Refining a nanobody against an archaeal RelE/ParE family toxin

The starting design is a 125-residue nanobody that meets a type II toxin-antitoxin system toxin of the RelE/ParE family, from Archaea, through its CDR2 and CDR3 loops. All structures and binding effects here are computed predictions, not experimental measurements.

Target sequence, possibly one domain of the protein: MTFTVTLASQPRKFIKKLSEPNLARVFKKLDALSSNPLPKGAKIVEGRREKTYRVRAGDIRILYTVFWEEKVVLISIIDRRPTAYR

Starting nanobody: QVQLVESGGGSVQAGGSLRLSCAASGSVSSIKTVGWFRQAPGKEREGVAALITYTGSTYYANSVKGRFTVSLDNAKNTVYLQMNSLKPEDTALYYCAAADEYLFGLASYRQYAYWGQGTQVTVSA

Computed backbone of the complex, before any changes:
């Protein structure tokens, strides 16, 4: 089953700021979502109006919604979490 | 503005091979995704293969996996579609398309901004 992964405005802007290693990690995750939108480690994000899933690429989180009939994965947020200490 | 020109179409017997080329010109540095589409008479345009220019990641329709290979020559700004083990069902007008956005997987034709004029591929039994 193959999905199209597309990025909303915030994710498109965010990836422009990523260093090469982090960009590669994010792209690998997005590519994987196009093959399987519910991989191991995907988690439901509570409190969102639309059913939203989250995966991680290192300390970067990727939030997305799946449109099953259209076979589209819409990436709504990509951001970096602060370190656990500090 | 991006211009795309396809070439390499033609007629071949089943089991044969063809290599399609798509030469890009203009603002080629803005291209993030390249796709190959095909349209048979009476059918909707369908995605065949796609490539992310930054990583070289490729995607294929299940009907062509293992037979078709999409590739990019950055020096020539040219994308290729190598079509092996061709079947009559592969007969169609083949289009090269490009997008200014990263499109992971086989995106709808509606998400591609630039289009070539198409090149005919005919596979006889």
């Amino acid at each position: 089953m193959t999905f199209t992964v597309t990025l909303a405005s915030q994710p498109r802007k965010f990836i422009k700021k990523l260093s090469e290693p982090n960009l590669a990690r994010v792209f690998k995750k997005l590519d994987a979502l196009s093959s399987n939108p519910l991989p191991k480690g995907a988690k439901i994000v509570e409190g969102r109006r639309e059913k939203t899933y989250r995966v991680r690429a290192g300390d970067i989180r990727i939030l997305y919604t799946v449109f099953w009939e259209e076979k589209v994965v819409l990436i709504s947020i990509i951001d970096r979490r602060p370190t656990a200490y500090r | 503005q991006v211009q795309l020109v396809e070439s390499g179409g033609g007629s071949v017997q089943a089991g044969g091979s063809l290599r399609l080329s798509c030469a890009a010109s203009g603002s080629v540095s803005s291209i993030k995704t390249v796709g190959w589409f095909r349209q048979a008479p009476g059918k909707e345009r369908e995605g065949v293969a796609a490539l992310i220019t930054y990583t070289g990641s490729t995607y294929y329709a299940n009907s062509v996996k293992g037979r078709f290979t999409v590739s990019l020559d950055n020096a020539k700004n040219t994308v290729y579609l190598q079509m092996n083990s061709l079947k009559p069902e592969d007969t169609a007008l083949y289009y090269c398309a490009a997008a200014d956005e990263y499109l992971f997987g086989l995106a709808s034709y509606r998400q591609y901004a630039y289009w070539g004029q198409g090149t005919q591929v005919t596979v006889s039994a």

Numbering runs sequentially along each chain, without an antibody scheme. In CDR2, Tyr54 hydrogen-bonds to target Glu20 and rests against Leu23 and Phe27, Thr55 touches Phe27, and Tyr59 hydrogen-bonds to Asp31, all helical residues. In CDR3, Glu101 forms a salt bridge with target Arg12, while Tyr102 lies against Ile15 and Phe27. Phe104, Leu106 and Ala107 follow a target strand at Thr4 and Val5, with Phe104 also reaching Leu7, Phe27 and Leu30. Each trial alters the nanobody and is compared with the baseline, the best design so far.

Trial 1 makes the CDR3 replacement Glu101Arg, and affinity probably rises above that of the starting design. The salt bridge with target Arg12 gives way to neighbouring positive charges, which would ordinarily repel. These contacts do not explain the gain, but Arg101 enters the baseline.

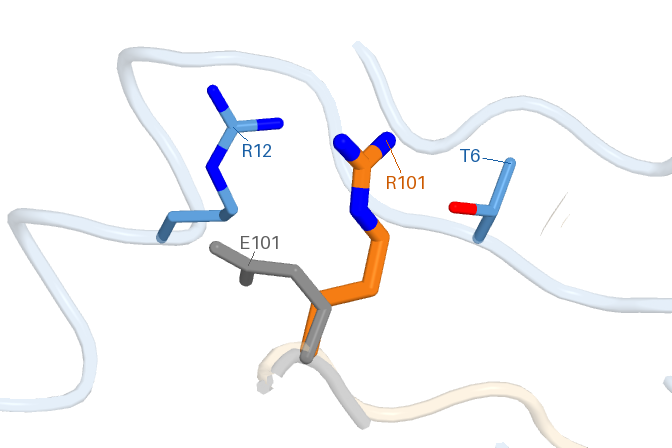
Glu101Arg near target Thr6 and Arg12, with the old side chain gray, the new one orange and target residues blue. Each close-up shows one of several predicted models, with close polar atoms joined by dashes; the text follows the consensus of the predictions, so the two can differ.

Trial 2 introduces Tyr112Phe in CDR3, which greatly strengthens the predicted association relative to the baseline. Neither residue keeps a steady contact with the target. Removing the hydroxyl may affect how the loop settles, though the interface offers no direct explanation. Phe112 is carried forward.

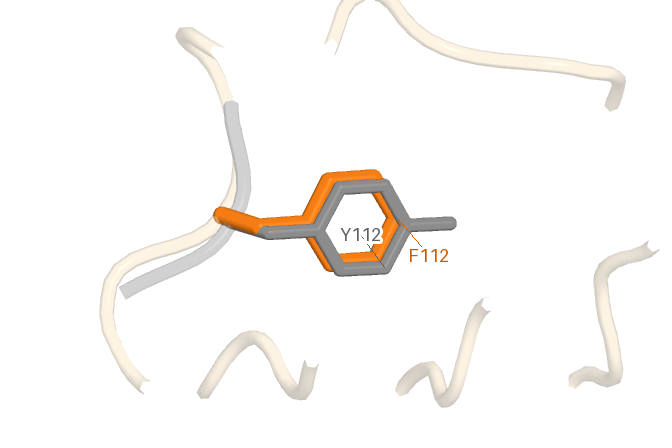
Tyr112Phe, with no target residue close enough to be drawn.

In trial 3, the binder with Phe104Asp is predicted to underperform the baseline badly. Phe104 shares a backbone hydrogen bond with target Val5 and sets its ring against Val5, Phe27, Leu30 and Asp31. With aspartate, no reliable bound arrangement emerges. A short, charged side chain presumably cannot fill this largely hydrophobic site, so Phe104 stays.

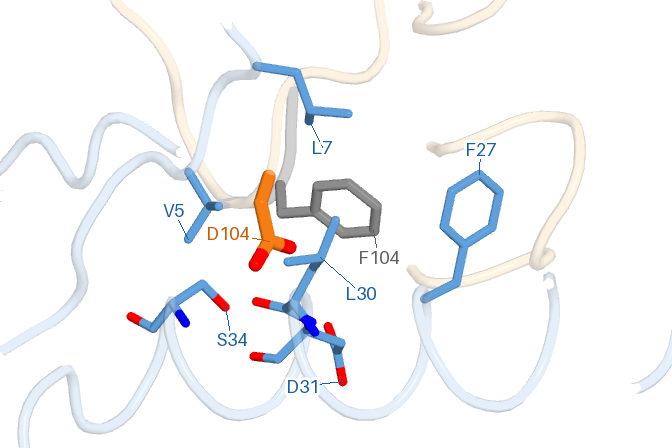
Phe104Asp laid onto the earlier design's pose, among target Val5, Leu7, Phe27, Leu30 and Asp31.

Trial 4 combines Gly105His and Ala107Gln in CDR3, and the computed outcome is strongly negative for binding. In the baseline, Gly105 grazes target Phe3 and Ser34, and Ala107 rests on Thr4. The variant cannot be placed with confidence. Added bulk may crowd the target strand, but the two effects cannot be separated, and neither replacement is kept.

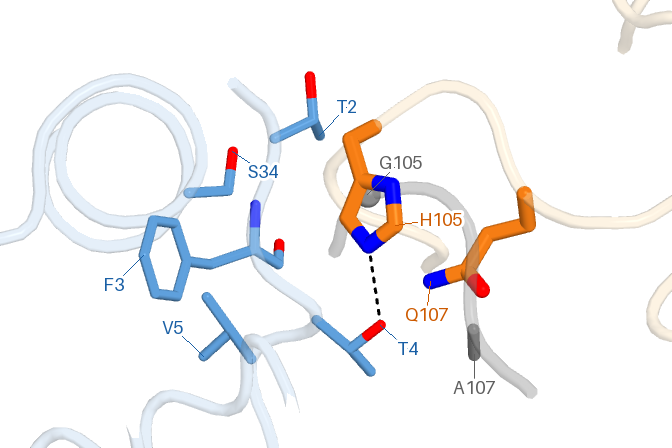
Gly105His and Ala107Gln beside target Phe3, Thr4, Val5 and Ser34.

Trial 5, Tyr102His, brings a decline in predicted affinity from the baseline. Tyrosine spans target Ile15 and Phe27, whereas histidine reaches only Phe27. The smaller, more polar ring seems to cover this hydrophobic patch less well, and Tyr102 remains.

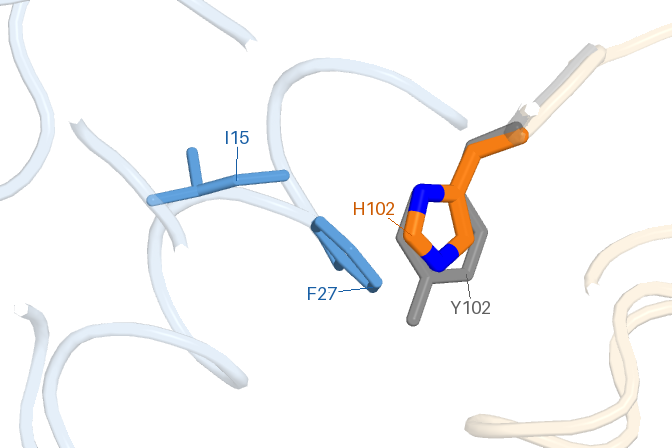
Tyr102His with target Ile15 and Phe27.

Trial 6 pairs Leu103Phe with Gln111Asn, both in CDR3, and affinity probably climbs above the baseline. Leu103 only brushes target Val5 and Thr6, while phenylalanine lies against Thr4 and Thr6. Position 111 gives up a faint touch on Thr6, and Ala107 loses its packing against Thr4. A broad ring covering the strand is a plausible benefit, although this trial cannot divide the credit. Both replacements join the baseline.

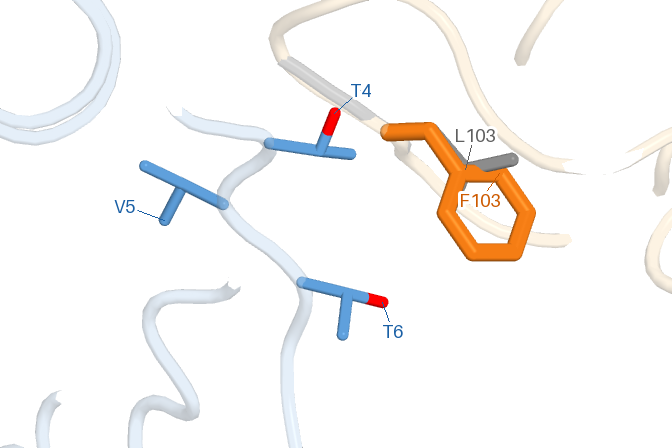
Leu103Phe over target Thr4, Val5 and Thr6.

Trial 7 tests Gly105Ser, which sharply weakens the modelled association relative to the baseline. Glycine makes only glancing contact with target Phe3 and Thr4, yet serine leaves the docking uncertain. There may be no room for a side chain, or the loop may need backbone angles that only glycine adopts easily. Gly105 is retained.

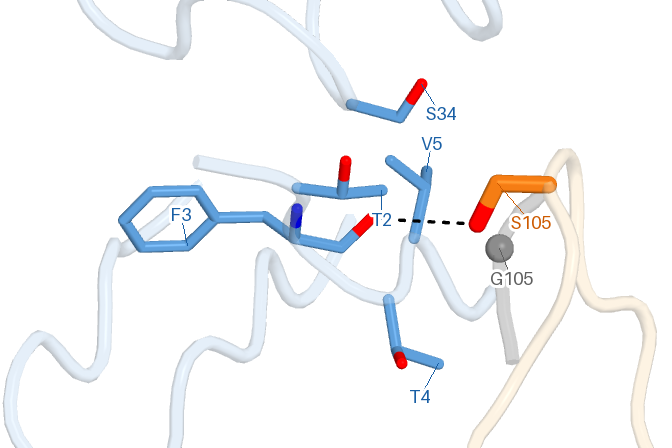
Gly105Ser near target Phe3, Thr4, Val5 and Ser34.

In trial 8, the binder with Tyr54Phe in CDR2 is expected to roughly match the baseline. Tyrosine now leans on target Leu23 and Phe27 without its original hydrogen bond to Glu20. Phenylalanine keeps those contacts and also touches Glu20 and Ala24. The hydroxyl appears dispensable, but with no clear gain, Tyr54 stays.

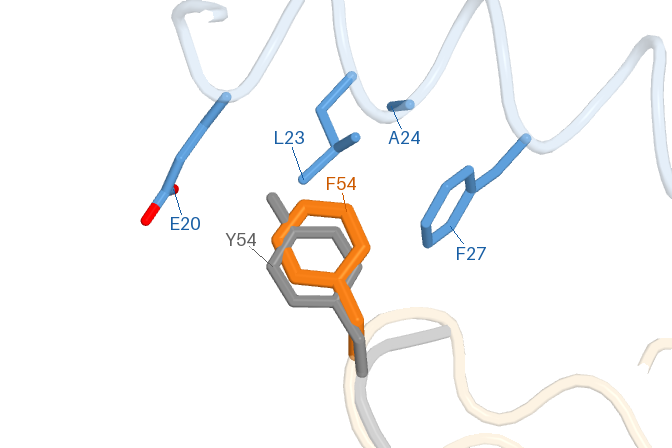
Tyr54Phe against target Glu20, Leu23, Ala24 and Phe27.

Trial 9 makes Tyr54Glu and Gly105Phe together, with a computed result far below the baseline for binding. No dependable complex is obtained. Glutamate removes the ring that meets target Leu23 and Phe27 and brings negative charge near Glu20. However, losing Gly105 could suffice by itself, as serine suggests, so the cost of Glu54 is unknown. Both are discarded.

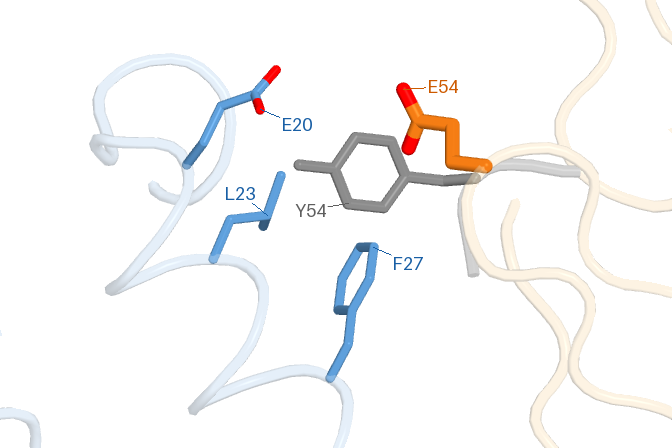
Tyr54Glu laid onto the earlier design's pose, near target Glu20, Leu23 and Phe27.

Trial 10, Arg101Trp, gives a steep drop in predicted affinity. In the current baseline, Arg101 lies along target Arg12 and hydrogen-bonds to Thr6 and the Leu7 backbone, which may offset the like charges. Tryptophan contacts Arg12, Ile15 and Lys16 but forfeits those bonds. Binder Tyr102 also loses Ile15, and Phe103 loses Thr4 and Thr6. The bulky ring seems to unsettle its neighbours, and Arg101 is kept.

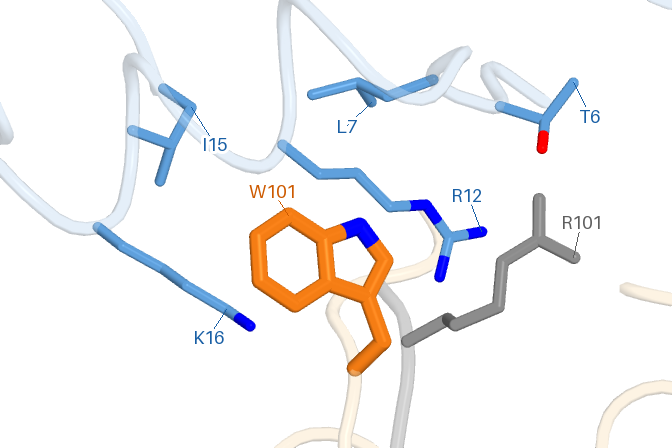
Arg101Trp among target Thr6, Leu7, Arg12, Ile15 and Lys16.

Trial 11 introduces Gly105Thr, and affinity probably sinks far below the baseline. In place of glycine's light touch on target Phe3 and Thr4, there is no convincing bound position. Threonine branches next to the backbone, so it would aggravate either crowding or loop strain. The baseline keeps glycine.

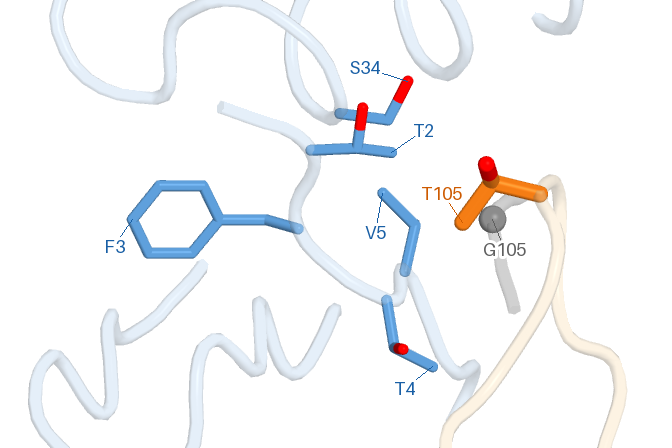
Gly105Thr beside target Phe3, Thr4, Val5 and Ser34.

Trial 12 makes Thr55Leu in CDR2, leaving the predicted association essentially unaltered. Position 55 trades target Phe27 for Ala24. Meanwhile binder Tyr54 gains packing and a hydrogen bond to the backbone at Ala24, and Phe104 picks up Leu7. A rearranged interface need not be a better one, and Thr55 remains.

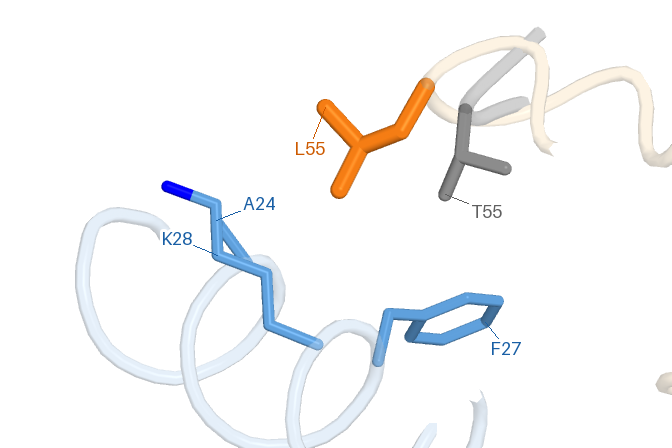
Thr55Leu near target Ala24, Phe27 and Lys28.

In trial 13, the binder with Phe104Asn is predicted to fall far short of the baseline. The ring that bridges target Val5, Phe27 and Leu30 is gone, and the complex is no longer modelled reliably. Since neutral asparagine fares like aspartate, lost hydrophobic bulk is a likelier explanation than charge alone. Phe104 stays.

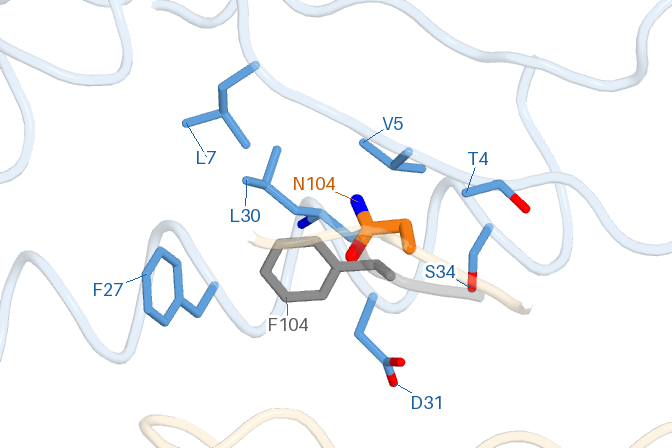
Phe104Asn laid onto the earlier design's pose, among target Val5, Leu7, Phe27, Leu30 and Asp31.

Trial 14 repeats Tyr102His on the current baseline, and the computed effect on binding is again negative. Histidine holds on to target Phe27 but lacks both the Ile15 contact and the backbone hydrogen bond to Thr6 that Tyr102 now makes. The same result in two backgrounds supports keeping the larger ring.

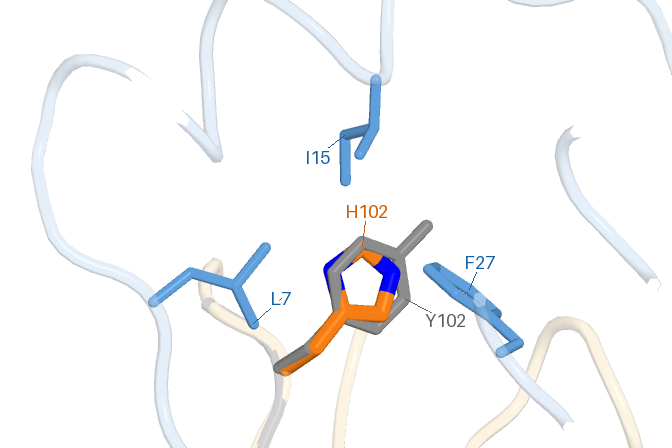
Tyr102His beside target Leu7, Ile15 and Phe27.

Trial 15 combines Arg101Val and Ala107Pro, and predicted affinity declines from the baseline. Valine still meets target Arg12 but cannot supply arginine's hydrogen bonds to Thr6 and Leu7. Proline skims Thr4 much as alanine does, and binder Tyr59 gains packing against Asp31. The missing bonds are a plausible cause, though proline could also constrain the loop. Neither replacement is adopted.

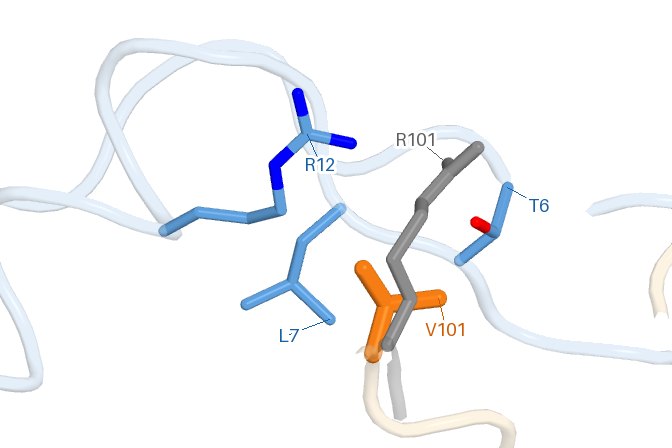
Arg101Val near target Thr6, Leu7 and Arg12.

Trial 16 tests Ala107His, whose affinity probably falls well beneath the baseline. Alanine scarcely reaches target Thr4, yet histidine leaves the binder without a trustworthy placement. Compact proline preserves a bound arrangement, whereas the glutamine-containing variant does not, which is consistent with limited space here. Ala107 is retained.

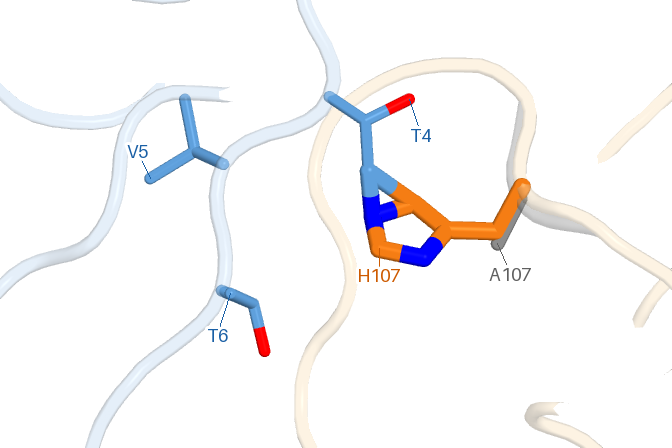
Ala107His next to target Thr4, Val5 and Thr6.

Trial 17 introduces Phe104Trp, which leaves the modelled association about level with the baseline. Tryptophan preserves the backbone hydrogen bond with target Val5 and the contacts with Val5, Phe27, Leu30 and Asp31, while adding Leu7. The site appears to accept a larger aromatic ring without rewarding it, so Phe104 remains.

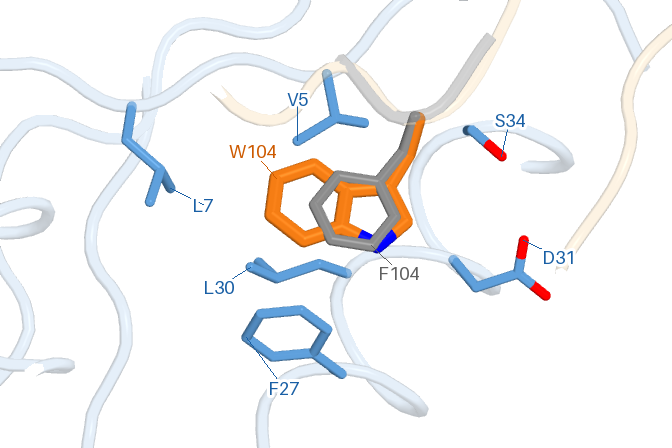
Phe104Trp among target Val5, Leu7, Phe27, Leu30 and Asp31.

In trial 18, the binder with Gly105Ala and Leu106Gly is expected to trail the baseline by a wide margin, and its placement is uncertain. Leu106 hydrogen-bonds to target Thr4 through its backbone, which glycine could do in principle, though with more flexibility. The result fits the other replacements of Gly105, but alanine is not tested alone. Both are dropped.

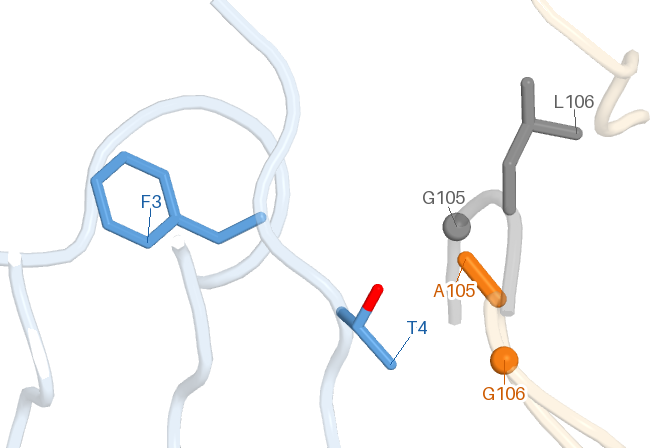
Gly105Ala and Leu106Gly beside target Phe3 and Thr4.

Trial 19 pairs Tyr54Phe with Phe103Leu, and the computed outcome is markedly unfavorable for binding. Phe54 keeps target Leu23 and Phe27, but Leu103 merely brushes Thr4, Val5 and Thr6. Binder Tyr59 gains packing on Asp31, as does Ala107 on Thr4, without making up the loss. Because Tyr54Phe alone is about neutral on this baseline, removing the ring at 103 is the likely cause. The baseline stands.

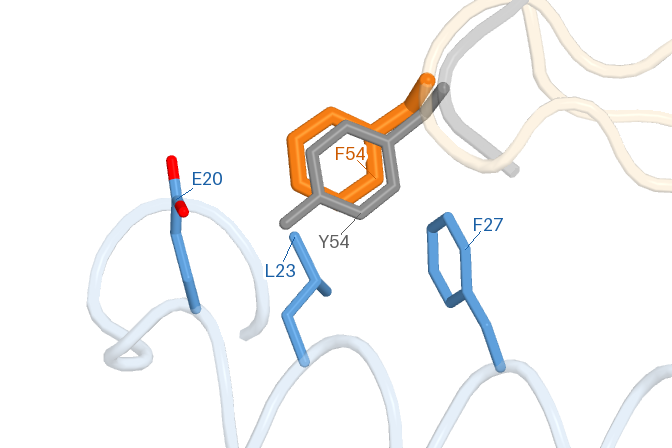
Tyr54Phe with target Glu20, Leu23 and Phe27.

The best design overall comes from trial 6 and carries Glu101Arg, Leu103Phe, Gln111Asn and Tyr112Phe. It is predicted to bind far better than the start, with a confidently modelled interface.

Final nanobody: QVQLVESGGGSVQAGGSLRLSCAASGSVSSIKTVGWFRQAPGKEREGVAALITYTGSTYYANSVKGRFTVSLDNAKNTVYLQMNSLKPEDTALYYCAAADRYFFGLASYRNFAYWGQGTQVTVSA

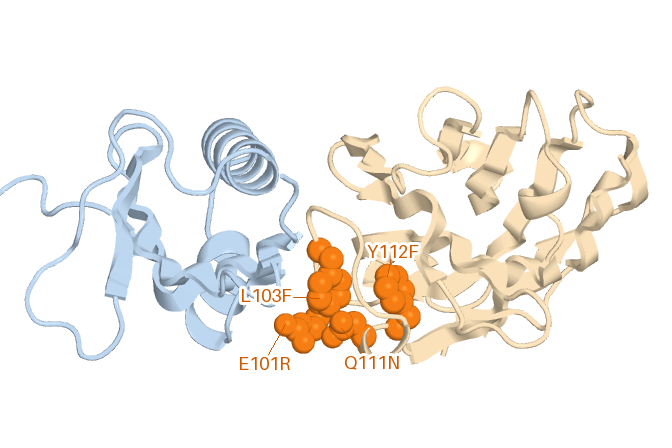
The whole final complex, with the target pale blue, the binder pale orange and side chains that differ from the start as orange spheres.

Against this target, the predictions favor a CDR3 that follows the strand from Thr4 to Leu7 while covering the adjacent helical surface. Binder position 104 needs a large aromatic side chain, phenylalanine or tryptophan, between target Val5, Phe27 and Leu30. Phenylalanine is preferred at 103, over Thr4 and Thr6, and tyrosine at 102, across Ile15 and Phe27. Arginine suits 101, where it hydrogen-bonds to the strand despite nearby Arg12, and the backbones of 102, 104 and 106 add further bonds to that strand.

Some preferences involve little or no target contact: glycine at 105, a compact residue such as alanine at 107, and phenylalanine over tyrosine at 112. CDR2 looks more tolerant, accepting tyrosine or phenylalanine at 54 and threonine or leucine at 55, while Tyr59, never varied, hydrogen-bonds to target Asp31. The predictions argue against small polar residues at 104, any side chain at 105, tryptophan at 101, histidine at 102 or 107, and a return to leucine at 103.